# Editing an antibody Fv against an AsnC/Lrp ligand-binding domain

The starting antibody covered one helix of the target, the loop following it and a second loop nearby, a surface where glutamates surrounded an exposed isoleucine. The target was an alphaproteobacterial protein containing the ligand-binding domain of an AsnC/Lrp transcription regulator. Every structure and outcome here was computed, and none was measured.

Target sequence: MRRLFVQIKCKLGLWRGIANEIAIKELHSEIYSNNGEYDIVTKTYLENFNEAPNLVSKMMSNIEGIEKTSTMFAFDPF

Starting Fv: VH: DVQLQESGPSLVKPSQTLSLTCSVTGDSITSGRWSWIRKFPGNRLEYMGYVARRRSPDYNPSLKSRISITRDTSKNQYYLDLNSVTTEDTATYYCANLANGYWGQGTLVTVSA VL: DIVLTQSPATLSVTPGNSVSLSCRASQSVDRNLHWYQQKSHESPRLLIKFATRSESGIPSRFSGSGSGTDFTLSINSVETEDFGMYFCQQLMGLPYTFGGGTKLEIK

Here is the predicted structure of the unmutated complex.
Amino acid sequence: MRRLFVQIKCKLGLWRGIANEIAIKELHSEIYSNNGEYDIVTKTYLENFNEAPNLVSKMMSNIEGIEKTSTMFAFDPF
Amino acid sequence: DVQLQESGPSLVKPSQTLSLTCSVTGDSITSGRWSWIRKFPGNRLEYMGYVARRRSPDYNPSLKSRISITRDTSKNQYYLDLNSVTTEDTATYYCANLANGYWGQGTLVTVSA
Amino acid sequence: DIVLTQSPATLSVTPGNSVSLSCRASQSVDRNLHWYQQKSHESPRLLIKFATRSESGIPSRFSGSGSGTDFTLSINSVETEDFGMYFCQQLMGLPYTFGGGTKLEIK
Repeated sequence: MRRLFVQIKCKLGLWRGIANEIAIKELHSEIYSNNGEYDIVTKTYLENFNEAPNLVSKMMSNIEGIEKTSTMFAFDPF
Repeated sequence: DVQLQESGPSLVKPSQTLSLTCSVTGDSITSGRWSWIRKFPGNRLEYMGYVARRRSPDYNPSLKSRISITRDTSKNQYYLDLNSVTTEDTATYYCANLANGYWGQGTLVTVSA
Repeated sequence: DIVLTQSPATLSVTPGNSVSLSCRASQSVDRNLHWYQQKSHESPRLLIKFATRSESGIPSRFSGSGSGTDFTLSINSVETEDFGMYFCQQLMGLPYTFGGGTKLEIK
């Protein structure tokens, strides 16, 4: 099982609304607000890494106010 | 071409359990939020809850003690169980995916002796 | 729960005229507000999602505006097929509550 993390930076004041737009889609396994450089982080379990481009595209589609994203694959937990 | 269709009894006696099935075609229920919503006489809509892939179902607090929403991904169906019904549970019940705007046709369930 | 108050409860209009329907939230929902049309004996039809985004296949005479707590559905040049109930729904916080509705009827 593959683990995908997506961090999302939002325009000032929009992160809560954007988080709810993503949450309603429920393409992720977990979603959190965070502090630091990014405002939102999602975690998603995938069967294959080649699923990631489609999933990320659907997750972010038609959402206004996203400034940048950072996508990471994680292999083994410690 | 995604279709949601409710099925189940149209008449339930008070104190019994109301059980409905939503059959989904054209999309997989393995992801997304799959909801139940009801419309009372008088045009009042009430959100009941949803089921999703990795979290426990999340319910309207007003129904929490009586409601159960479950799914069977192998049949691509999800279910509503509402325990201990009264005549005030008489409503049209809809299954829906709110993110995509998918709604079933609705099924009227009457609770009466 | 987030309460949505729709006004007016009933709106009478002559076809060809334009109308605005109001939805006010008890706390900010940002842009997480949907508008539905429901005609007799039909399922709700999603018109506007996230306050301003028209759903595919919805006539251009329908438009949404607002953010935060005050939202408006505008219908330019109302047609006879537009009469029925209109509901707003917030998707900011669970439970995803609905407004009480506005009935649009022929004057």

Residues were numbered sequentially along each chain, without an antibody numbering scheme. Each mutant was built from and compared with the incumbent, the best design at that point.

## Light-chain Met92Tyr

The Met92Tyr mutant showed essentially unchanged predicted binding and was not kept. The methionine had rested against target Asn20, whereas the tyrosine lay against target Arg16, apparently an even trade. Heavy-chain Gly32 moved its backbone hydrogen bond from target Glu26 to Lys25, and heavy-chain Arg33 lost its bond to target Ala23.

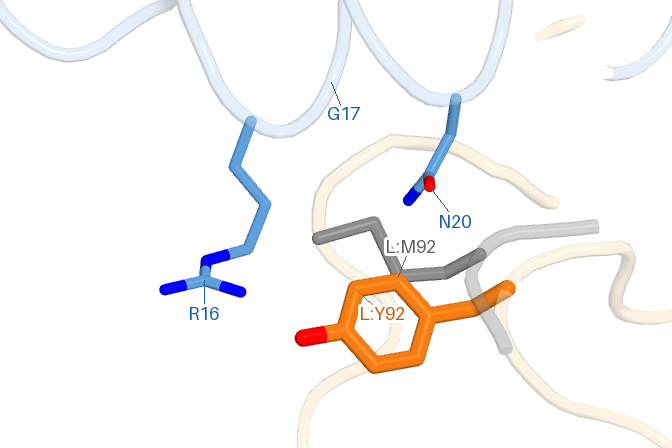
Light-chain Met92Tyr, with the old side chain gray, the new one orange, and target Arg16, Gly17 and Asn20 blue. Only one of the repeated predictions is pictured each time, with dashes for its possible hydrogen bonds; the description keeps to bonds found in a majority of the models.

## Heavy-chain Gly32Asn, Arg33Lys and Arg53Gly; light-chain Arg53His

The predicted effect of these edits was to reduce binding. No reliable pose emerged. In the incumbent, heavy-chain Arg33 and light-chain Arg53 had formed salt bridges with target Glu26 and Glu21, respectively, and every replaced arginine had hydrogen-bonded to target backbone. Shorter residues probably could not reproduce that network.

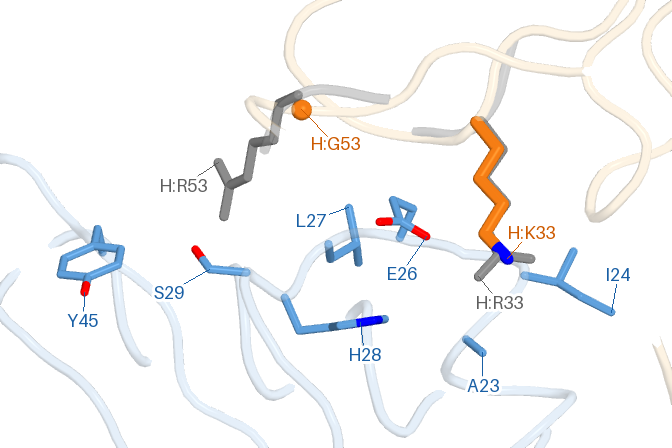
Heavy-chain Arg33Lys and Arg53Gly, laid onto the earlier pose near target Ala23, Glu26 and Leu27.

## Heavy-chain Arg53Ser; light-chain Asp30Glu, Arg31Lys and Arg53Tyr

This combination tended to worsen modelled binding, and its placement was uncertain. The edits at light-chain 30 and 31 preserved charge. The others removed the arginines that had reached target Leu27 and Glu21, a plausible cost, although no edit was isolated.

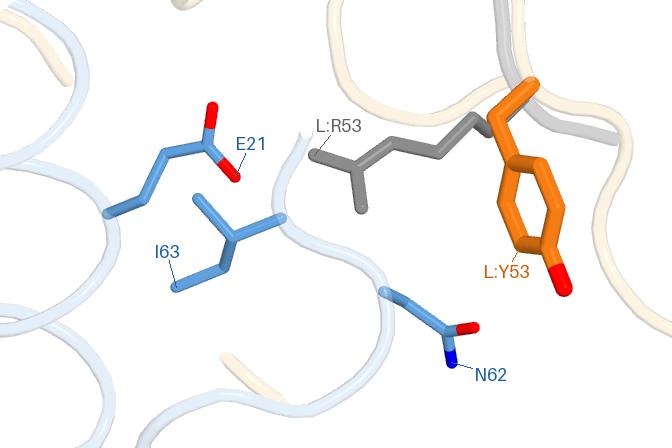
Light-chain Arg53Tyr, overlaid on the earlier pose beside target Glu21, Asn62 and Ile63.

## Light-chain Phe50Gln

With Phe50Gln, the antibody ended up binding better in the prediction, and this mutant became the incumbent. Phenylalanine had touched target Glu21 and Ile24, while glutamine kept only Glu21. Light-chain Arg53 gained contact with target Glu64, heavy-chain Gly32 switched its backbone bond to target Lys25, and heavy-chain Arg33 released target Ala23. These small rearrangements did not clearly explain the gain.

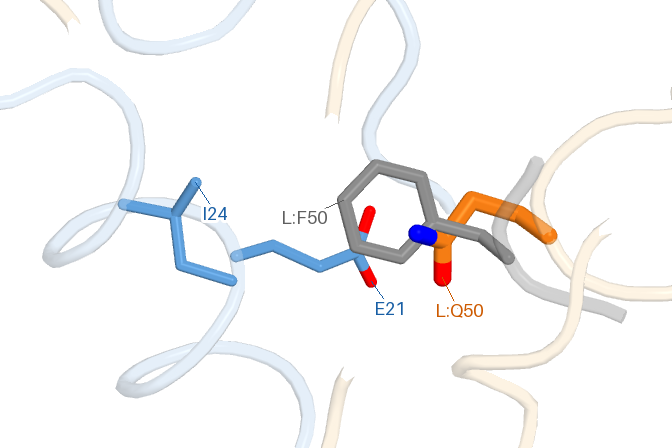
Light-chain Phe50Gln beside target Glu21 and Ile24.

## Heavy-chain Gly32Asp

The Gly32Asp mutant showed greatly reduced predicted binding. Glycine had bonded backbone to backbone with target Lys25, and the mutant could not be placed with confidence. A carboxylate so close to target Glu26 may have been repelled.

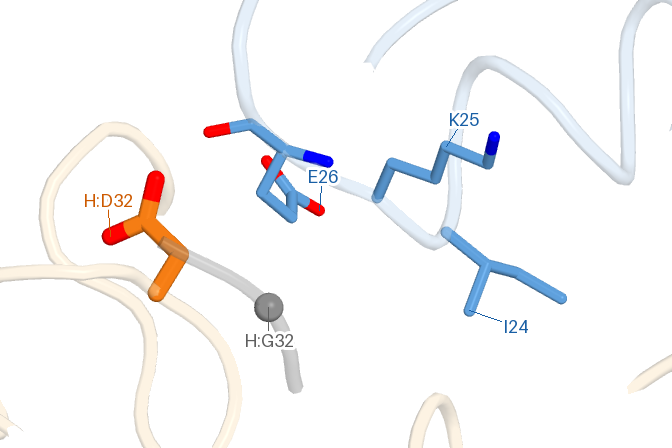
Heavy-chain Gly32Asp, superimposed on the earlier pose near target Ile24, Lys25 and Glu26.

## Heavy-chain Ser31Tyr

What Ser31Tyr did to computed binding was reduce it. Serine had only grazed target Lys25, Glu26 and Leu27. Tyrosine lay against target Leu27 and Leu55 and hydrogen-bonded to Glu51, while light-chain Leu91 gained contact with target Ile24. The contacts looked favorable and did not account for the loss.

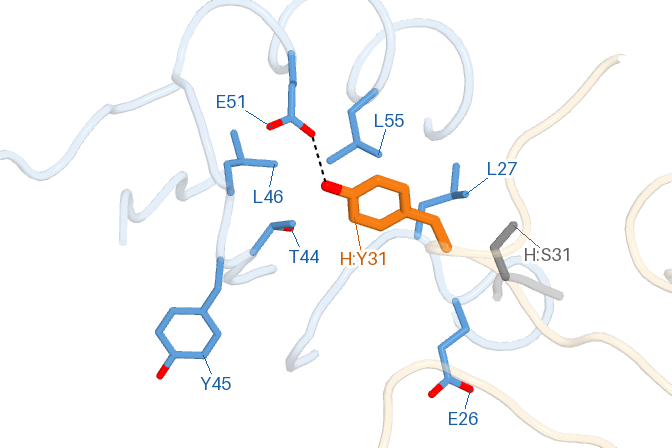
Heavy-chain Ser31Tyr among target Leu27, Glu51 and Leu55.

## Heavy-chain Thr30Val, Gly32Asn and Arg54Tyr; light-chain Leu91Trp

Taken together, these edits tended to weaken predicted binding. Heavy-chain Asn32 kept the backbone bond to target Lys25, heavy-chain Tyr54 settled against target His28 and Ser29, and heavy-chain Val30 made no lasting contact. Light-chain Trp91 covered target Asn20, Glu21 and Ile24, but light-chain Asn32 lost its hydrogen bond to Asn20. The bulky indole may have disturbed that polar pairing.

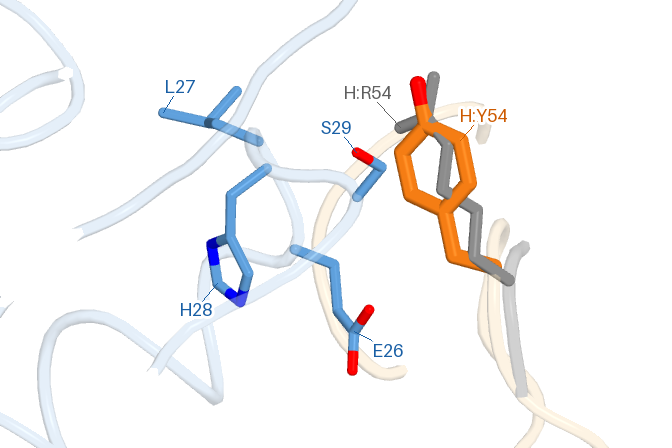
Heavy-chain Arg54Tyr next to target His28 and Ser29.

## Heavy-chain Thr30Val, Ser31Phe, Arg33Gly and Arg55Ile

As for this set, the antibody ended up with far worse predicted binding and no dependable pose. Heavy-chain Thr30 and Ser31 had been marginal contacts, but heavy-chain Arg33 and Arg55 had both formed salt bridges with target Glu26. Stripping that glutamate of its positive partners was the likeliest cause.

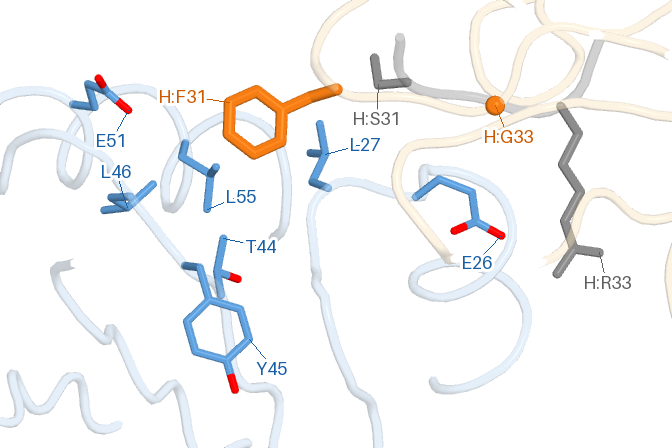
Heavy-chain Ser31Phe and Arg33Gly with target Glu26, Leu27, Glu51 and Leu55.

## Light-chain Arg31Glu and Gln50Tyr

This double mutant showed reduced binding in the model. Light-chain Tyr50 lay against target Glu21, as glutamine had. Light-chain Glu31 still brushed target Leu14 but lost the arginine's faint contact with Glu64. Reversing a charge beside this acidic loop may have been unfavorable.

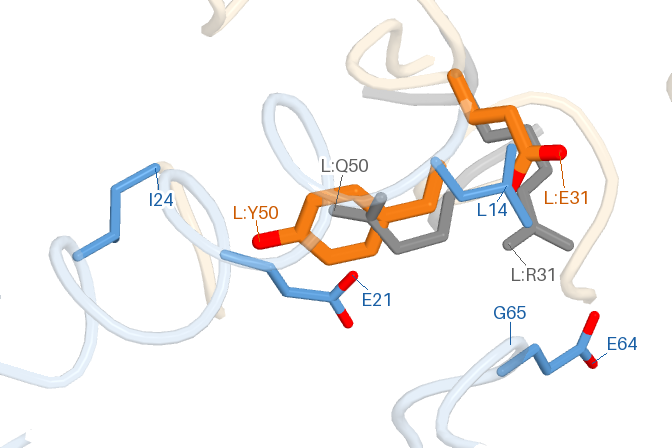
Light-chain Gln50Tyr and Arg31Glu near target Leu14, Glu21, Ile24 and Glu64.

## Heavy-chain Arg55His; light-chain Asn32Leu

Relative to the incumbent, this pair lowered predicted binding, and the pose was unresolved. Histidine, shorter and mostly neutral, was unlikely to maintain the salt bridge to target Glu26. Leucine's side chain could not replace asparagine's hydrogen bond to target Asn20. Either loss could have mattered.

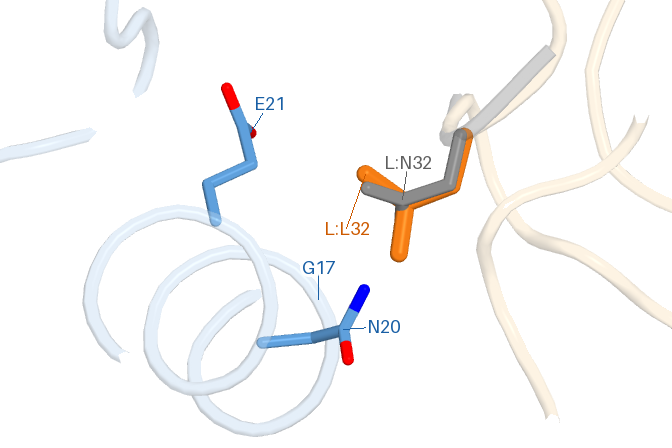
Light-chain Asn32Leu, laid onto the earlier pose by target Gly17, Asn20 and Glu21.

## Heavy-chain Arg54Lys; light-chain Arg53Pro

These edits tended to worsen computed binding. Heavy-chain position 54 remained peripheral as lysine. Light-chain Arg53 had bridged target Glu21 and Glu64 and bonded to the Asn62 backbone, whereas proline scarcely reached Glu64. That lost network was the more probable explanation.

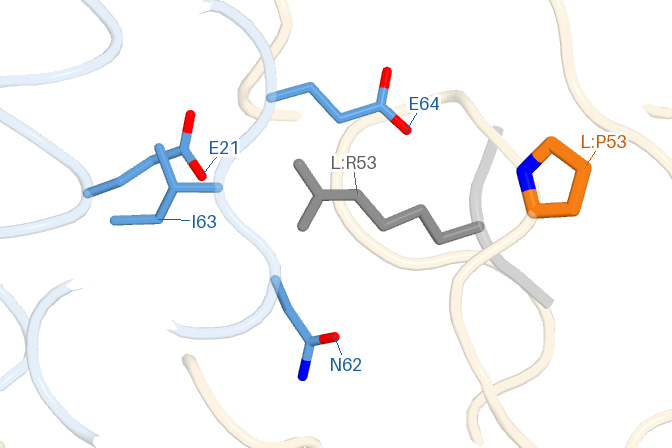
Light-chain Arg53Pro facing target Glu21, Asn62, Ile63 and Glu64.

## Heavy-chain Ala99Leu; light-chain Tyr96Leu

With these leucines, the antibody ended up binding far worse in the prediction. Both original residues had lightly touched target Ile24, and the mutant had no trustworthy placement. Although leucine suits a hydrophobic neighbor in principle, reshaping the junction of the antibody chains may have spoiled the fit.

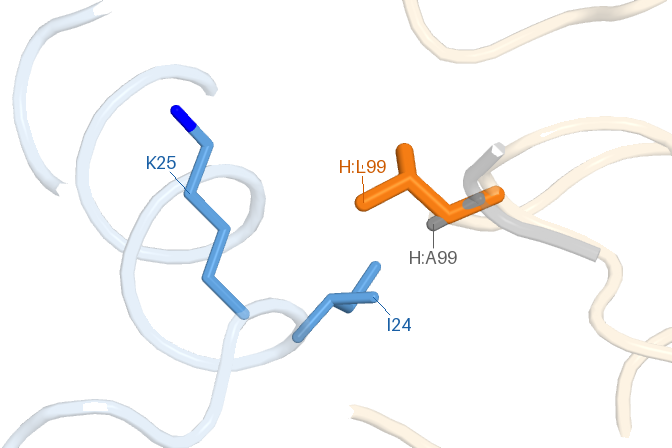
Heavy-chain Ala99Leu beside target Ile24 and Lys25.

## Heavy-chain Gly32Tyr; light-chain Gln50Asn, Arg53Asn and Leu91His

This mutant showed sharply reduced predicted binding, and its contacts could not be assigned. The replaced residues had engaged target Lys25, Glu21, Glu64 and Asn20, so much of the interface changed at once. Losing the charge of light-chain Arg53 plausibly contributed.

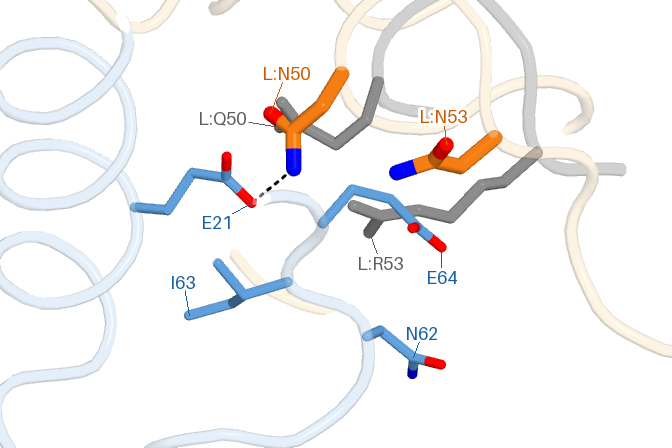
Light-chain Arg53Asn and Gln50Asn with target Glu21, Asn62 and Glu64.

## Heavy-chain Gly32Gln and Arg54Tyr; light-chain Arg53Ser and Leu91Ile

What these edits did to modelled binding was reduce it severely, leaving no convincing pose. Serine lacked the reach and charge with which light-chain Arg53 had spanned target Glu21 and Glu64. The backbone bonds from heavy-chain Gly32 and light-chain Leu91 may also have suffered.

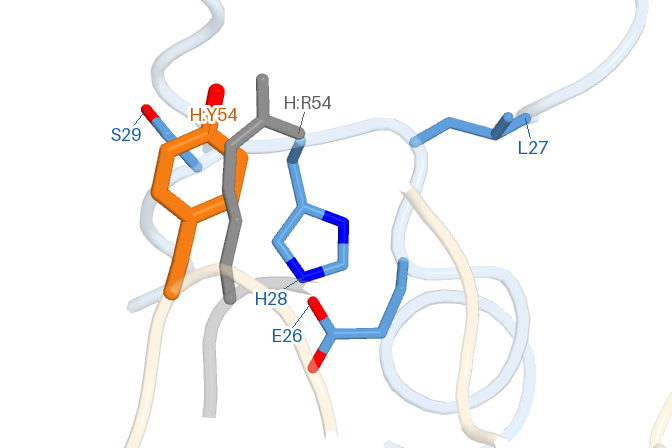
Heavy-chain Arg54Tyr alongside target Glu26, Leu27, His28 and Ser29.

## Heavy-chain Ser31Tyr, Arg54Tyr and Ser56Pro; light-chain Gln50Phe

This combination improved predicted binding and became the incumbent. Heavy-chain Tyr31 nestled against target Leu27, Leu46 and Leu55 and hydrogen-bonded to Glu51. Where arginine had only skimmed the surface, heavy-chain Tyr54 covered target His28, Ser29, Thr44 and Tyr45 and bonded to the Tyr45 backbone. Heavy-chain Pro56 made no persistent contact, and the restored light-chain Phe50 regained target Ile24.

Salt bridges appeared between heavy-chain Asp27 and target Lys58, and between heavy-chain Arg53 and target Glu47. The heavy-chain Gly32 bond returned to target Glu26, while heavy-chain Ala52 left Glu26 and light-chain Asn32 lost its bond to target Asn20.

Ser31Tyr had fared worse alone, and Arg54Tyr had appeared in losing combinations, so the gain seemed to depend on context. Proline may have shaped the loop carrying Tyr54, but no mutant isolated that effect.

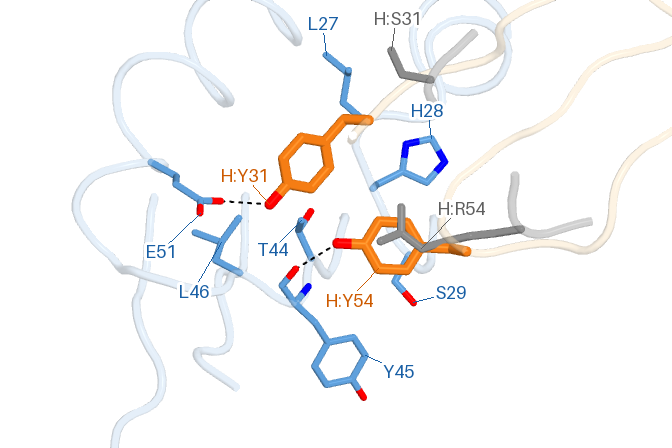
Heavy-chain Ser31Tyr and Arg54Tyr with target Leu27, His28, Tyr45, Leu46 and Glu51.

## Heavy-chain Gly32Trp; light-chain Phe50Tyr

As for this pair, the antibody ended up with better predicted binding, and both edits were kept. Tryptophan gave up glycine's backbone bond to target Glu26 and lay against Lys25, Leu27 and Lys58, whose aliphatic portions could suit a broad ring. Light-chain Tyr50 retained target Glu21 but not Ile24.

Heavy-chain Arg33 regained its bond to the target Ala23 backbone, and the unedited heavy-chain Tyr50 bonded to target Glu26. Heavy-chain Tyr31 exchanged target Leu46 for Lys58, and the salt bridge to target Glu47 disappeared. The tryptophan's packing offered a plausible explanation, though the edits were not separated.

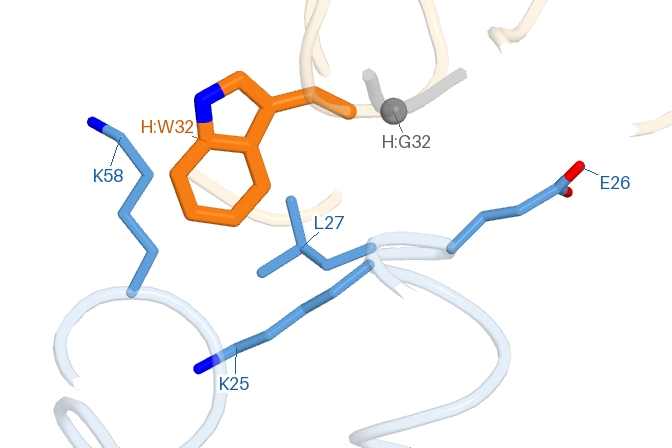
Heavy-chain Gly32Trp among target Lys25, Glu26, Leu27 and Lys58.

## Heavy-chain Ser31Tyr, Gly32Trp, Arg54Tyr and Ser56Pro with light-chain Phe50Tyr

These accumulated edits defined the best design overall. Its predicted binding was far better than the starting antibody's, and its interface was modelled with moderate confidence.

Final Fv: VH: DVQLQESGPSLVKPSQTLSLTCSVTGDSITYWRWSWIRKFPGNRLEYMGYVARYRPPDYNPSLKSRISITRDTSKNQYYLDLNSVTTEDTATYYCANLANGYWGQGTLVTVSA VL: DIVLTQSPATLSVTPGNSVSLSCRASQSVDRNLHWYQQKSHESPRLLIKYATRSESGIPSRFSGSGSGTDFTLSINSVETEDFGMYFCQQLMGLPYTFGGGTKLEIK

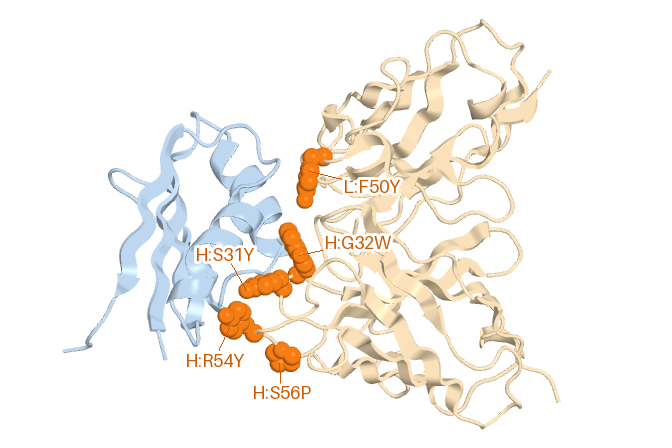
The whole final complex, with the target pale blue, the antibody pale orange, and side chains differing from the start as orange spheres.

## What the predictions favored

The predictions favored long, positive side chains facing the target's glutamates: heavy-chain Arg33 and Arg55 at Glu26, heavy-chain Arg53 at Glu51 in the final model, and light-chain Arg53 between Glu21 and Glu64. Every mutant that replaced one of these fared worse, though always with other edits present.

They also favored aromatics at heavy-chain 31, 32 and 54, which together extended coverage over target Leu27, Lys58 and the strand around Tyr45. These succeeded only in particular combinations, with heavy-chain Pro56 present, and extra contact alone did not ensure improvement. Light-chain 50 met target Glu21 as glutamine, phenylalanine or tyrosine, with no universal preference established.

Along the helix, the favored design kept polar light-chain Asn32 at target Asn20, light-chain Leu91 at Ile24 and small heavy-chain Ala99 at Lys25. The clearest edit to avoid was aspartate at heavy-chain 32. Combined edits also argued against an acid at light-chain 31, leucines at heavy-chain 99 and light-chain 96, and giving up the arginine salt bridges.